The site considered here, on 4a-hydroxytetrahydrobiopterin dehydratase from a Nitrospirota bacterium, posed a problem of mixed chemistry. Hydrophobic side chains lay among charged and polar groups, many of them on loops, so a binder had to cover nonpolar surface while replacing the hydrogen bonds that its polar neighbours would otherwise make with water. Every structure and outcome described below was computed, and none rests on a binding measurement.

The target sequence was: METAMDSGWIESGSAIEREFTFSSYLDGAKFAATVAEKAEEVAHHPDIVIGYKKVKIITTTHDRGDTVTQKDINLANEIDTLYQAG

The binder, a nanobody of 118 residues, began as: QVQLQESGGGLVQPGGSLRLSCAASGSIFRIGIMGWYRQVPGKERELVATIFRDDNTDFADSARGRFTISRGNAKNTVYLQMNNLKPEDTAVYYCWSLSRGPDGGQTWGQGTQVTVSS

Predicted complex (target, then binder):
Amino acid sequence: METAMDSGWIESGSAIEREFTFSSYLDGAKFAATVAEKAEEVAHHPDIVIGYKKVKIITTTHDRGDTVTQKDINLANEIDTLYQAG
Amino acid sequence: QVQLQESGGGLVQPGGSLRLSCAASGSIFRIGIMGWYRQVPGKERELVATIFRDDNTDFADSARGRFTISRGNAKNTVYLQMNNLKPEDTAVYYCWSLSRGPDGGQTWGQGTQVTVSS
Repeated sequence: METAMDSGWIESGSAIEREFTFSSYLDGAKFAATVAEKAEEVAHHPDIVIGYKKVKIITTTHDRGDTVTQKDINLANEIDTLYQAG
Repeated sequence: QVQLQESGGGLVQPGGSLRLSCAASGSIFRIGIMGWYRQVPGKERELVATIFRDDNTDFADSARGRFTISRGNAKNTVYLQMNNLKPEDTAVYYCWSLSRGPDGGQTWGQGTQVTVSS
């Protein structure tokens, strides 16, 4: 199990982001939909970029001038849990 | 790669205080976000406190008002001051950081045990 925790979320510009990998394109798309459902539940919405067998999630808090806040850290933790369950 | 070293854990009586320290080393990239998680065996890690790149701080509800988080002068060390400790604060406390660049990313320390017991 290569360094999944060490290669997880990174700070990029005024956001945090993580790229998740999948065995198929469809599994990535299903994950993205699950993340979108969580975002609606917590009322905090990331950018979700679906690539070939990869999904990149980018989150920042816009109403603070686009900066990382606790909302972003909390969402990232929820997303990690969703990924590990899938 | 970034490495984190925690210290300051131990045994303390209810109502007591501890100060945890976390020093970052390794990677040449600046660390902007640091914080603390804690974990009781058999449960998921819980975010306790965060200090952001702009030095704003935030806390879990269970810690708010009792704990403070601050940075050292070099900005690659953080401290968690824990006051009025309760038995339910007993856990392994993990320093955590998020940084930029190819050597950056998410990093965890090895953990330090905090035990609150009479």

In the starting model, CDR1 and CDR3 gathered around target Glu11, while CDR2 and the framework met target Val68, Thr69, Gln70, Ile73 and Asn77. In each round a script edited the working design, meaning the best nanobody so far, and the variant was compared with it.

## Round 1: positions 50 and 99

The edits were Thr50 to Ser in CDR2 and Ser99 to Tyr in CDR3. Thr50 had hydrogen-bonded to target Gln70, and Ser99 had paired backbone to backbone with target Glu11. The variant was a poorer predicted binder and was dropped. It could not be placed reliably on the target, leaving the cause unclear.

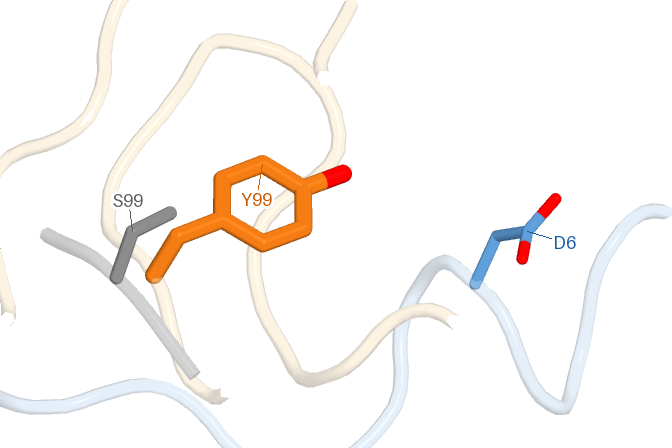
Ser99 to Tyr is overlaid on the earlier pose near target Asp6, with the old side chain gray, the new one orange and target residues blue. Only one of the repeated predictions is pictured each time, with dashes for its possible hydrogen bonds; the text follows the consensus of the predictions, so the two can differ.

## Round 2: positions 32, 52 and 96

Each CDR received one edit: Gly32 to Gln, Phe52 to Tyr and Trp96 to Ser. Gly32 had grazed target Glu11, Phe52 had covered target Val68, Thr69 and Ile73, and Trp96 had rested on the same isoleucine. Predicted affinity was lower, so the starting design remained. No dependable pose emerged, although losing the large indole surface may have contributed.

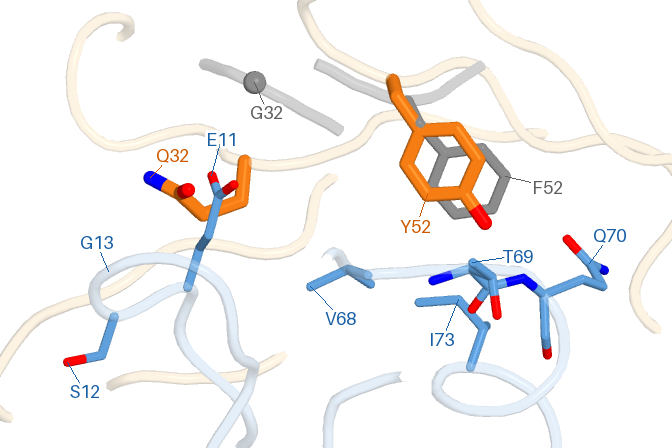
Phe52 to Tyr and Gly32 to Gln are overlaid on the earlier pose near target Glu11, Val68, Thr69 and Ile73.

## Round 3: positions 52, 99 and 101

Phe52 to Gln in CDR2 accompanied Ser99 to Pro and Gly101 to Phe in CDR3. Phe52 had lain against target Val68, Thr69 and Ile73, Ser99 had bonded to the backbone of target Glu11, and Gly101 had lacked a stable partner. The modelled interface improved greatly, and all three edits were kept.

The nanobody shifted. Gln52 met target Thr67 and Val68 and hydrogen-bonded to the valine's backbone, Pro99 retained the backbone bond, and Phe101 only brushed target Ile10. Binder Ile33 and Arg53 gained backbone hydrogen bonds to target Glu11, while binder Tyr37 left target Asn77. An amide can satisfy exposed backbone as a phenyl ring cannot, and proline may have stiffened CDR3, but no edit could be credited separately.

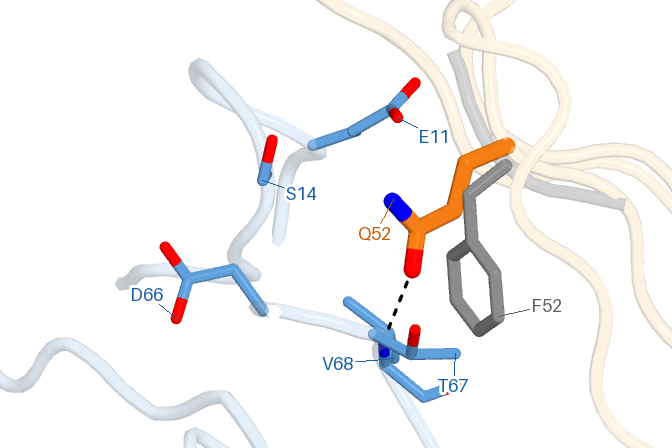
Phe52 to Gln appears near target Thr67 and Val68, with the old binder laid onto the new pose.

## Round 4: positions 33, 58 and 100

This round combined Ile33 to Val, Asp58 to Gly and Arg100 to Ala. Ile33 in CDR1 had packed against target Glu11 and Val68, and Arg100 in CDR3 had skimmed target Ile10 and Glu11. Asp58 in CDR2 had formed a salt bridge with target Arg64 and a hydrogen bond to the backbone of target Gln70. The edits were predicted to impair binding severely and were discarded. No reliable pose was found, but glycine could not have supplied the aspartate's charge, a plausible part of the loss.

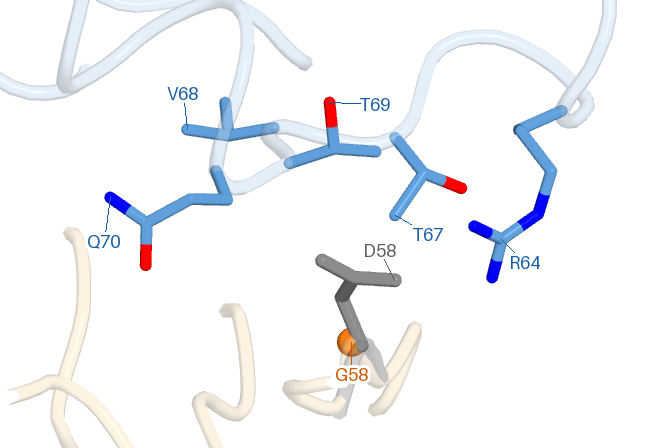
Asp58 to Gly is superposed on the earlier pose beside target Arg64, Thr69 and Gln70.

## Round 5: position 54

The single edit Asp54 to Asn altered a CDR2 residue that had hydrogen-bonded to target Ser14. Predicted affinity was higher, and Asn54 entered the working design. It touched that serine only lightly, and binder Glu44 lost contact with target Met1, so the contacts did not explain the gain. A neutral amide may have been cheaper than a carboxylate to shield from water.

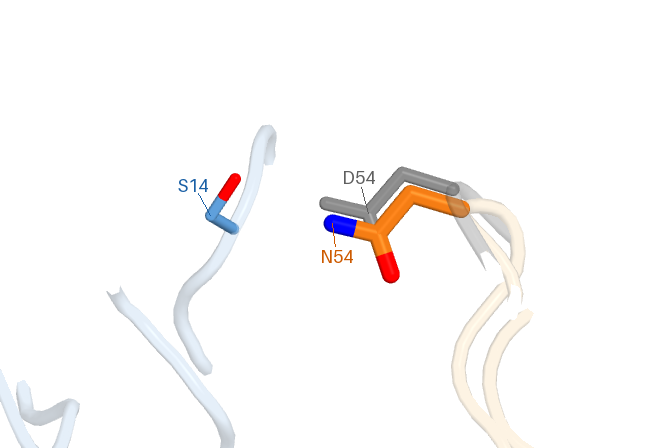
Asp54 to Asn is shown beside target Ser14.

## Round 6: position 105

Gly105 to Gln added a side chain where CDR3 had grazed target Ser7 and Gly8. The modelled interface deteriorated sharply, and the working design stood. In a shifted pose, Gln105 found no lasting partner, binder Asn56 lost its bond to the backbone of target Gly65, and binder Trp96 and Leu98 came away from target Met5. The effect therefore appeared indirect.

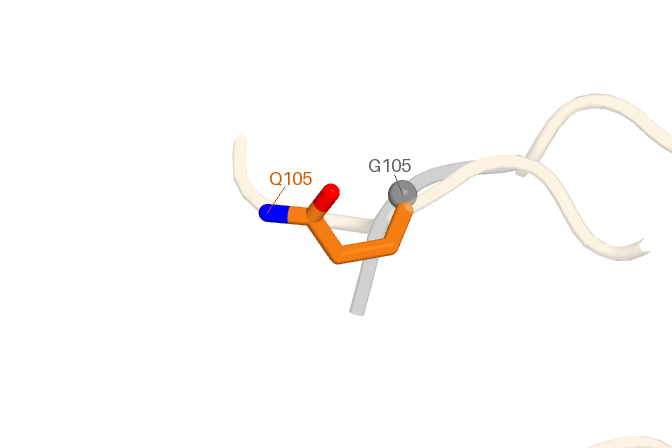
Gly105 to Gln is shown with the old binder laid onto the new pose.

## Round 7: positions 58 and 98

Asp58 to Glu lengthened the salt-bridge partner of target Arg64, and Leu98 to Asn replaced a CDR3 residue nestled against target Met5, Trp9, Ile10 and Ile16. The variant was expected to be a much weaker binder and was set aside. Its placement was uncertain. An amide probably suited that hydrophobic cluster poorly, though the longer acid could also have contributed.

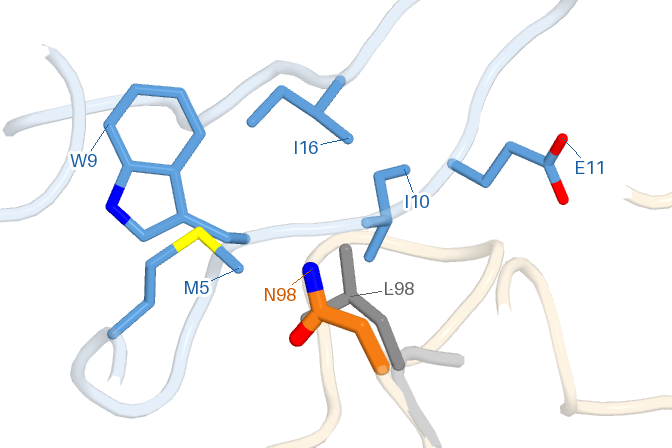
Leu98 to Asn is overlaid on the earlier pose among target Met5, Trp9, Ile10 and Ile16.

## Round 8: positions 32 and 33

Gly32 to Arg and Ile33 to Leu changed neighbours in CDR1. The glycine had brushed target Glu11, and the isoleucine had lain against target Glu11 and Val68. Predicted affinity was far lower, and neither edit was kept. Without a trustworthy pose, crowding by arginine or altered branching at position 33 remained conjecture.

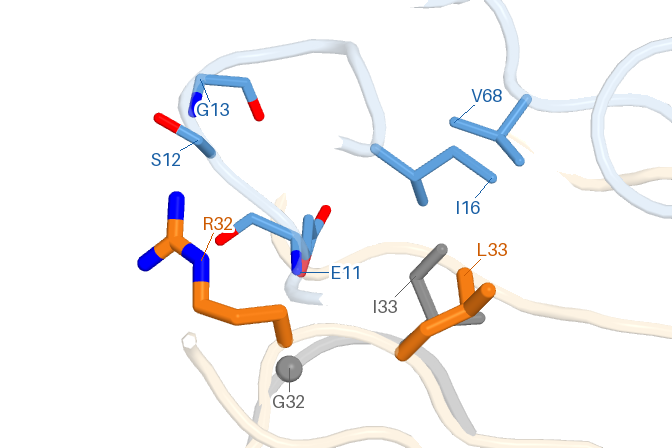
Ile33 to Leu and Gly32 to Arg are superposed on the earlier pose near target Glu11 and Val68.

## Round 9: position 30

Arg30 to Ser removed a CDR1 charge that had made no consistent contact with the target. Predicted affinity was essentially unchanged, and the working design kept arginine. Serine was equally unengaged, which probably explained the tolerance.

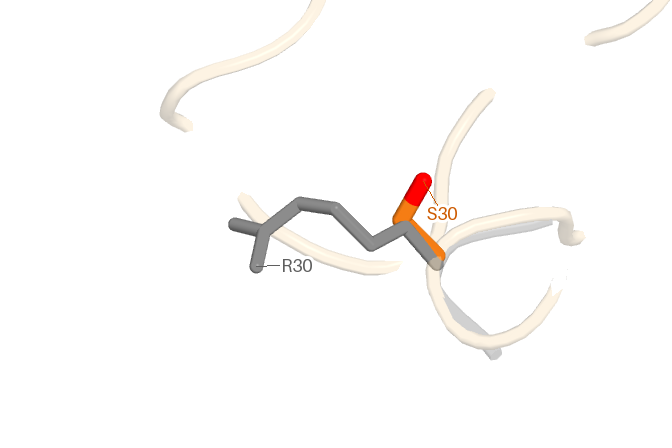
Arg30 to Ser is shown with no target residue close enough to draw.

## Round 10: positions 98 and 100

CDR3 received Leu98 to Val and Arg100 to Lys. Leu98 had contacted target Met5, Trp9, Ile10 and Ile16, while Arg100 had skimmed target Ile10 and Glu11. The pair was predicted to impair binding and was dropped. Lysine preserved the light contacts, but valine no longer reached target Trp9 or Ile16, suggesting that this position needed length as well as hydrophobicity.

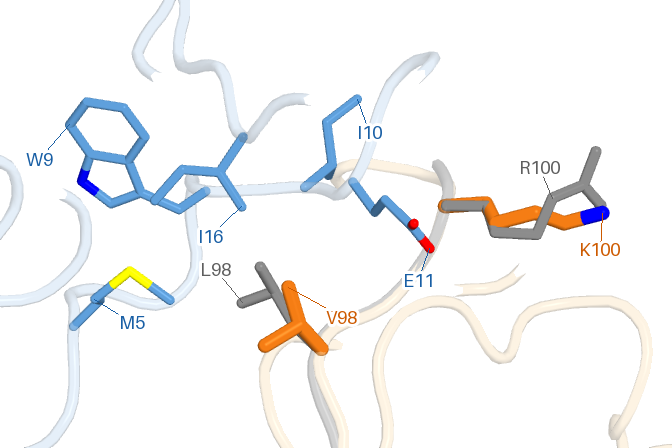
Leu98 to Val and Arg100 to Lys appear with target Met5, Trp9, Ile10, Glu11 and Ile16.

## Round 11: positions 33, 54 and 99

The edits were Ile33 to Thr, Asn54 to Ser and Pro99 to Gly. Ile33 and Pro99 had both bonded to target Glu11 through their backbones, and Asn54 had grazed target Ser14. A much poorer predicted binder resulted and was discarded. The complex could not be modelled with confidence; reduced nonpolar surface at 33 and a looser backbone at 99 were both possible causes.

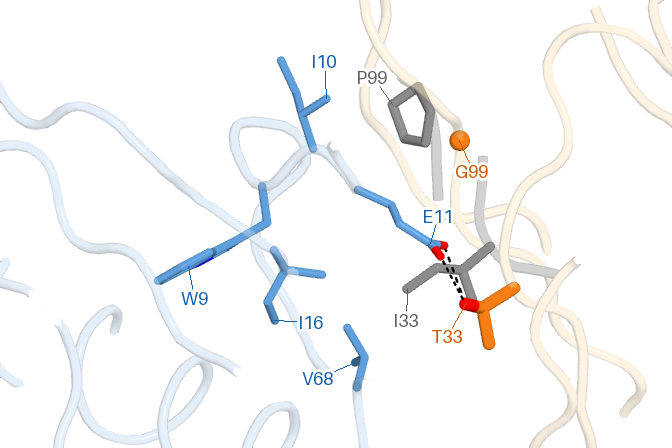
Ile33 to Thr and Pro99 to Gly are shown with target Ile10, Glu11 and Val68.

## Round 12: positions 52, 99 and 101

Gln52 to Leu came with two reversions, Pro99 to Ser and Phe101 to Gly. The old residues had, respectively, bonded to target Val68, bonded to target Glu11 and brushed target Ile10. The modelled interface deteriorated greatly, and the edits were rejected.

Leu52 touched target Ser14 and Val68 but made no hydrogen bond, whereas contacts at 99 and 101 persisted. New bonds formed elsewhere, yet binder Asn56 lost target Thr67 and binder Asp58 lost its bond to target Gln70. This pointed to a role for the Gln52 amide, without excluding a cost from a more flexible CDR3.

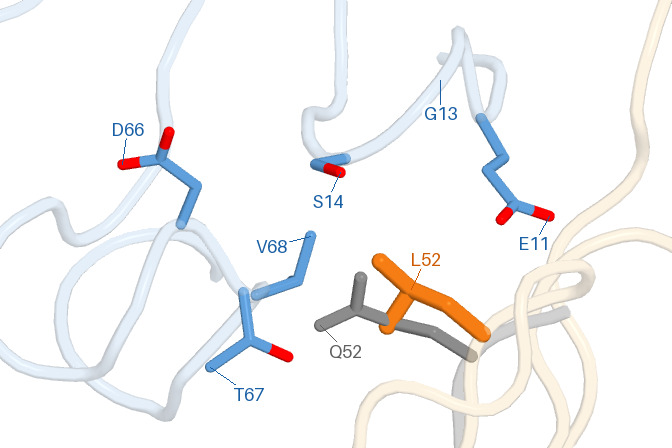
Gln52 to Leu is shown near target Ser14, Thr67 and Val68.

## Round 13: position 29

Phe29 to Ser replaced a CDR1 ring that had had no regular target partner. The modelled interface neither improved nor deteriorated appreciably, and phenylalanine stayed. Serine also made no stable contact, consistent with a position outside the interface.

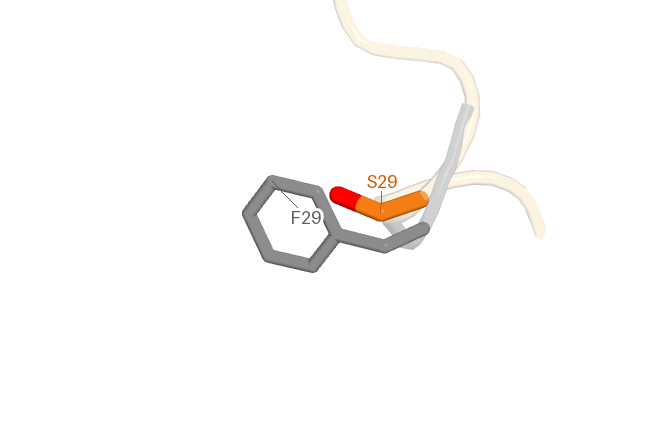
Phe29 to Ser is shown with no target residue in drawing range.

## Round 14: positions 33, 101 and 102

Ile33 to Met was combined with Phe101 to Glu and Pro102 to Thr. Ile33 had engaged target Glu11 and Val68, while in CDR3 Pro102 had rested on target Ile10 and Phe101 had grazed it. Predicted affinity stayed about level, and the edits were not adopted. Methionine reproduced the isoleucine's contacts, and Glu101 and Thr102 lightly touched target Ile10. The ring at 101 thus seemed dispensable, at least in this combination.

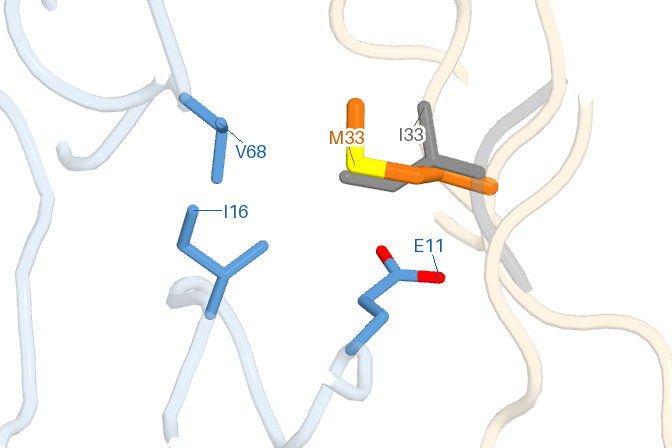
Ile33 to Met appears with target Glu11, Ile16 and Val68.

## Round 15: position 104

Gly104 to Arg enlarged a CDR3 residue that had just reached target Ser7. This variant was expected to be a weaker binder and was not retained. Arginine only skimmed target Gly8 and Ile10, while binder Leu98 lost its packing with target Ile10 and Ile16, and binder Pro102 with target Ile10. The added bulk may have displaced the loop.

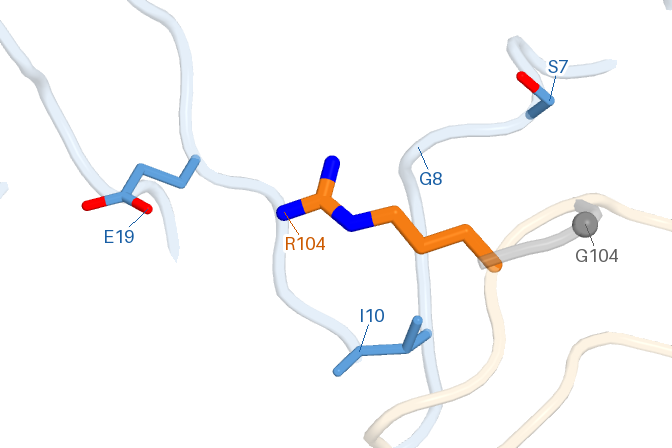
Gly104 to Arg is shown near target Ser7, Gly8, Ile10 and Glu19.

## Round 16: positions 53, 100 and 106

The edits were Arg53 to Lys in CDR2, and Arg100 to Val and Gln106 to Glu in CDR3. Arg53 had packed against and bonded to target Glu11, which Arg100 had grazed. Gln106 had lain on target Ala4 and Met5, bonding to the latter's backbone. Predicted affinity was much lower, and all three were discarded. No credible pose was obtained, but glutamate lacks the amide's hydrogen-bond donor, which may have mattered.

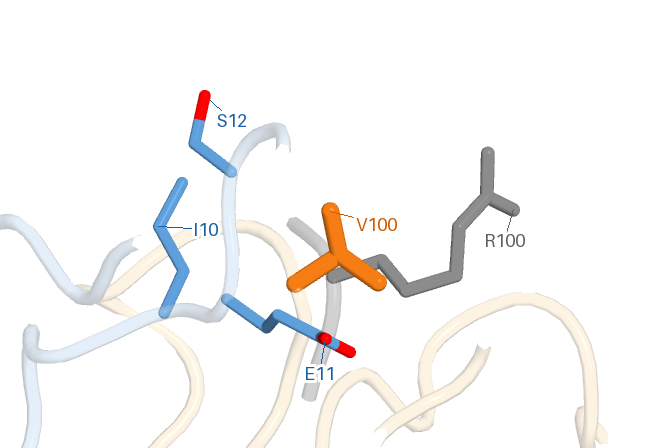
Arg100 to Val is overlaid on the earlier pose beside target Ile10, Glu11 and Ser12.

## Round 17: positions 30 and 105

Arg30 to Ser and Gly105 to Gln were made together. Arg30 had lacked a steady partner, and Gly105 had brushed target Ser7 and Gly8. The pair was predicted to improve binding, and both edits were kept.

Neither new residue held a stable contact. However, binder Trp96 gained packing with target Ala4, binder Trp108 with target Thr3, and binder Gln106 bonded to the backbone of target Asp6. A closer fit along the target's N-terminal segment may have produced the gain. The contacts did not explain why edits that were separately neutral and strongly unfavourable helped in combination.

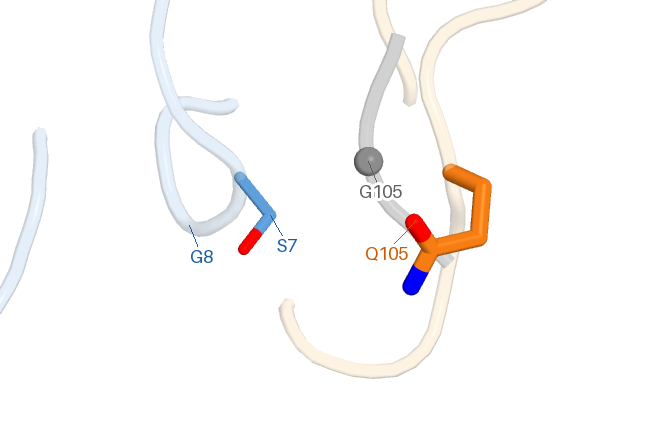
Gly105 to Gln is shown near target Ser7 and Gly8.

## The resulting design

The best design came from round 17 and carried Arg30 to Ser, Phe52 to Gln, Asp54 to Asn, Ser99 to Pro, Gly101 to Phe and Gly105 to Gln. It was a far better predicted binder than the start, with a confidently modelled interface.

Its sequence was: QVQLQESGGGLVQPGGSLRLSCAASGSIFSIGIMGWYRQVPGKERELVATIQRNDNTDFADSARGRFTISRGNAKNTVYLQMNNLKPEDTAVYYCWSLPRFPDGQQTWGQGTQVTVSS

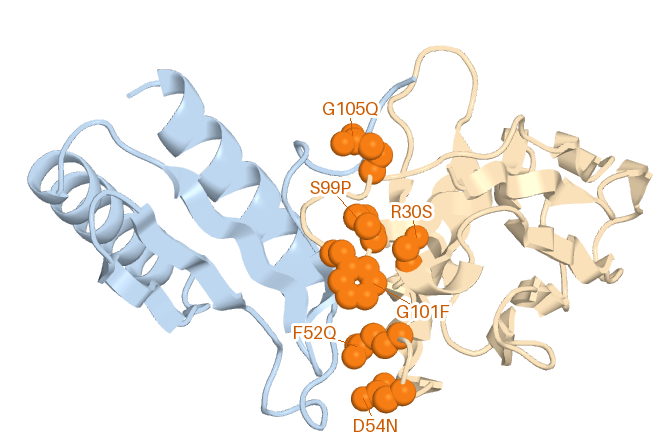
The whole final complex is shown with the target pale blue, the binder pale orange and side chains that differ from the start as orange spheres.

The predictions favoured hydrophobic anchors surrounded by hydrogen bonds involving backbone. Binder position 98 suited a leucine long enough to reach target Trp9 and Ile16, and position 33 accepted isoleucine or methionine against target Val68. The backbones of binder Ile33, Arg53 and Pro99 held target Glu11. Binder Gln52, Asn56 and Asp58 offered two amides and a short acid to the target stretch from Arg64 to Gln70, with neutral asparagine preferred to aspartate at binder position 54. Binder Trp96, Gln106 and Trp108 gave the target's N-terminal segment aromatic surface and hydrogen-bond partners.

The predictions disfavoured variants with a shorter or polar residue at binder position 98, valine, leucine or threonine at 33, a replacement for Asp58, or bulk at 32 or 104. Most of those edits came in groups, so their individual effects remained inferences, and position 105 showed that one edit could fare differently depending on what accompanied it.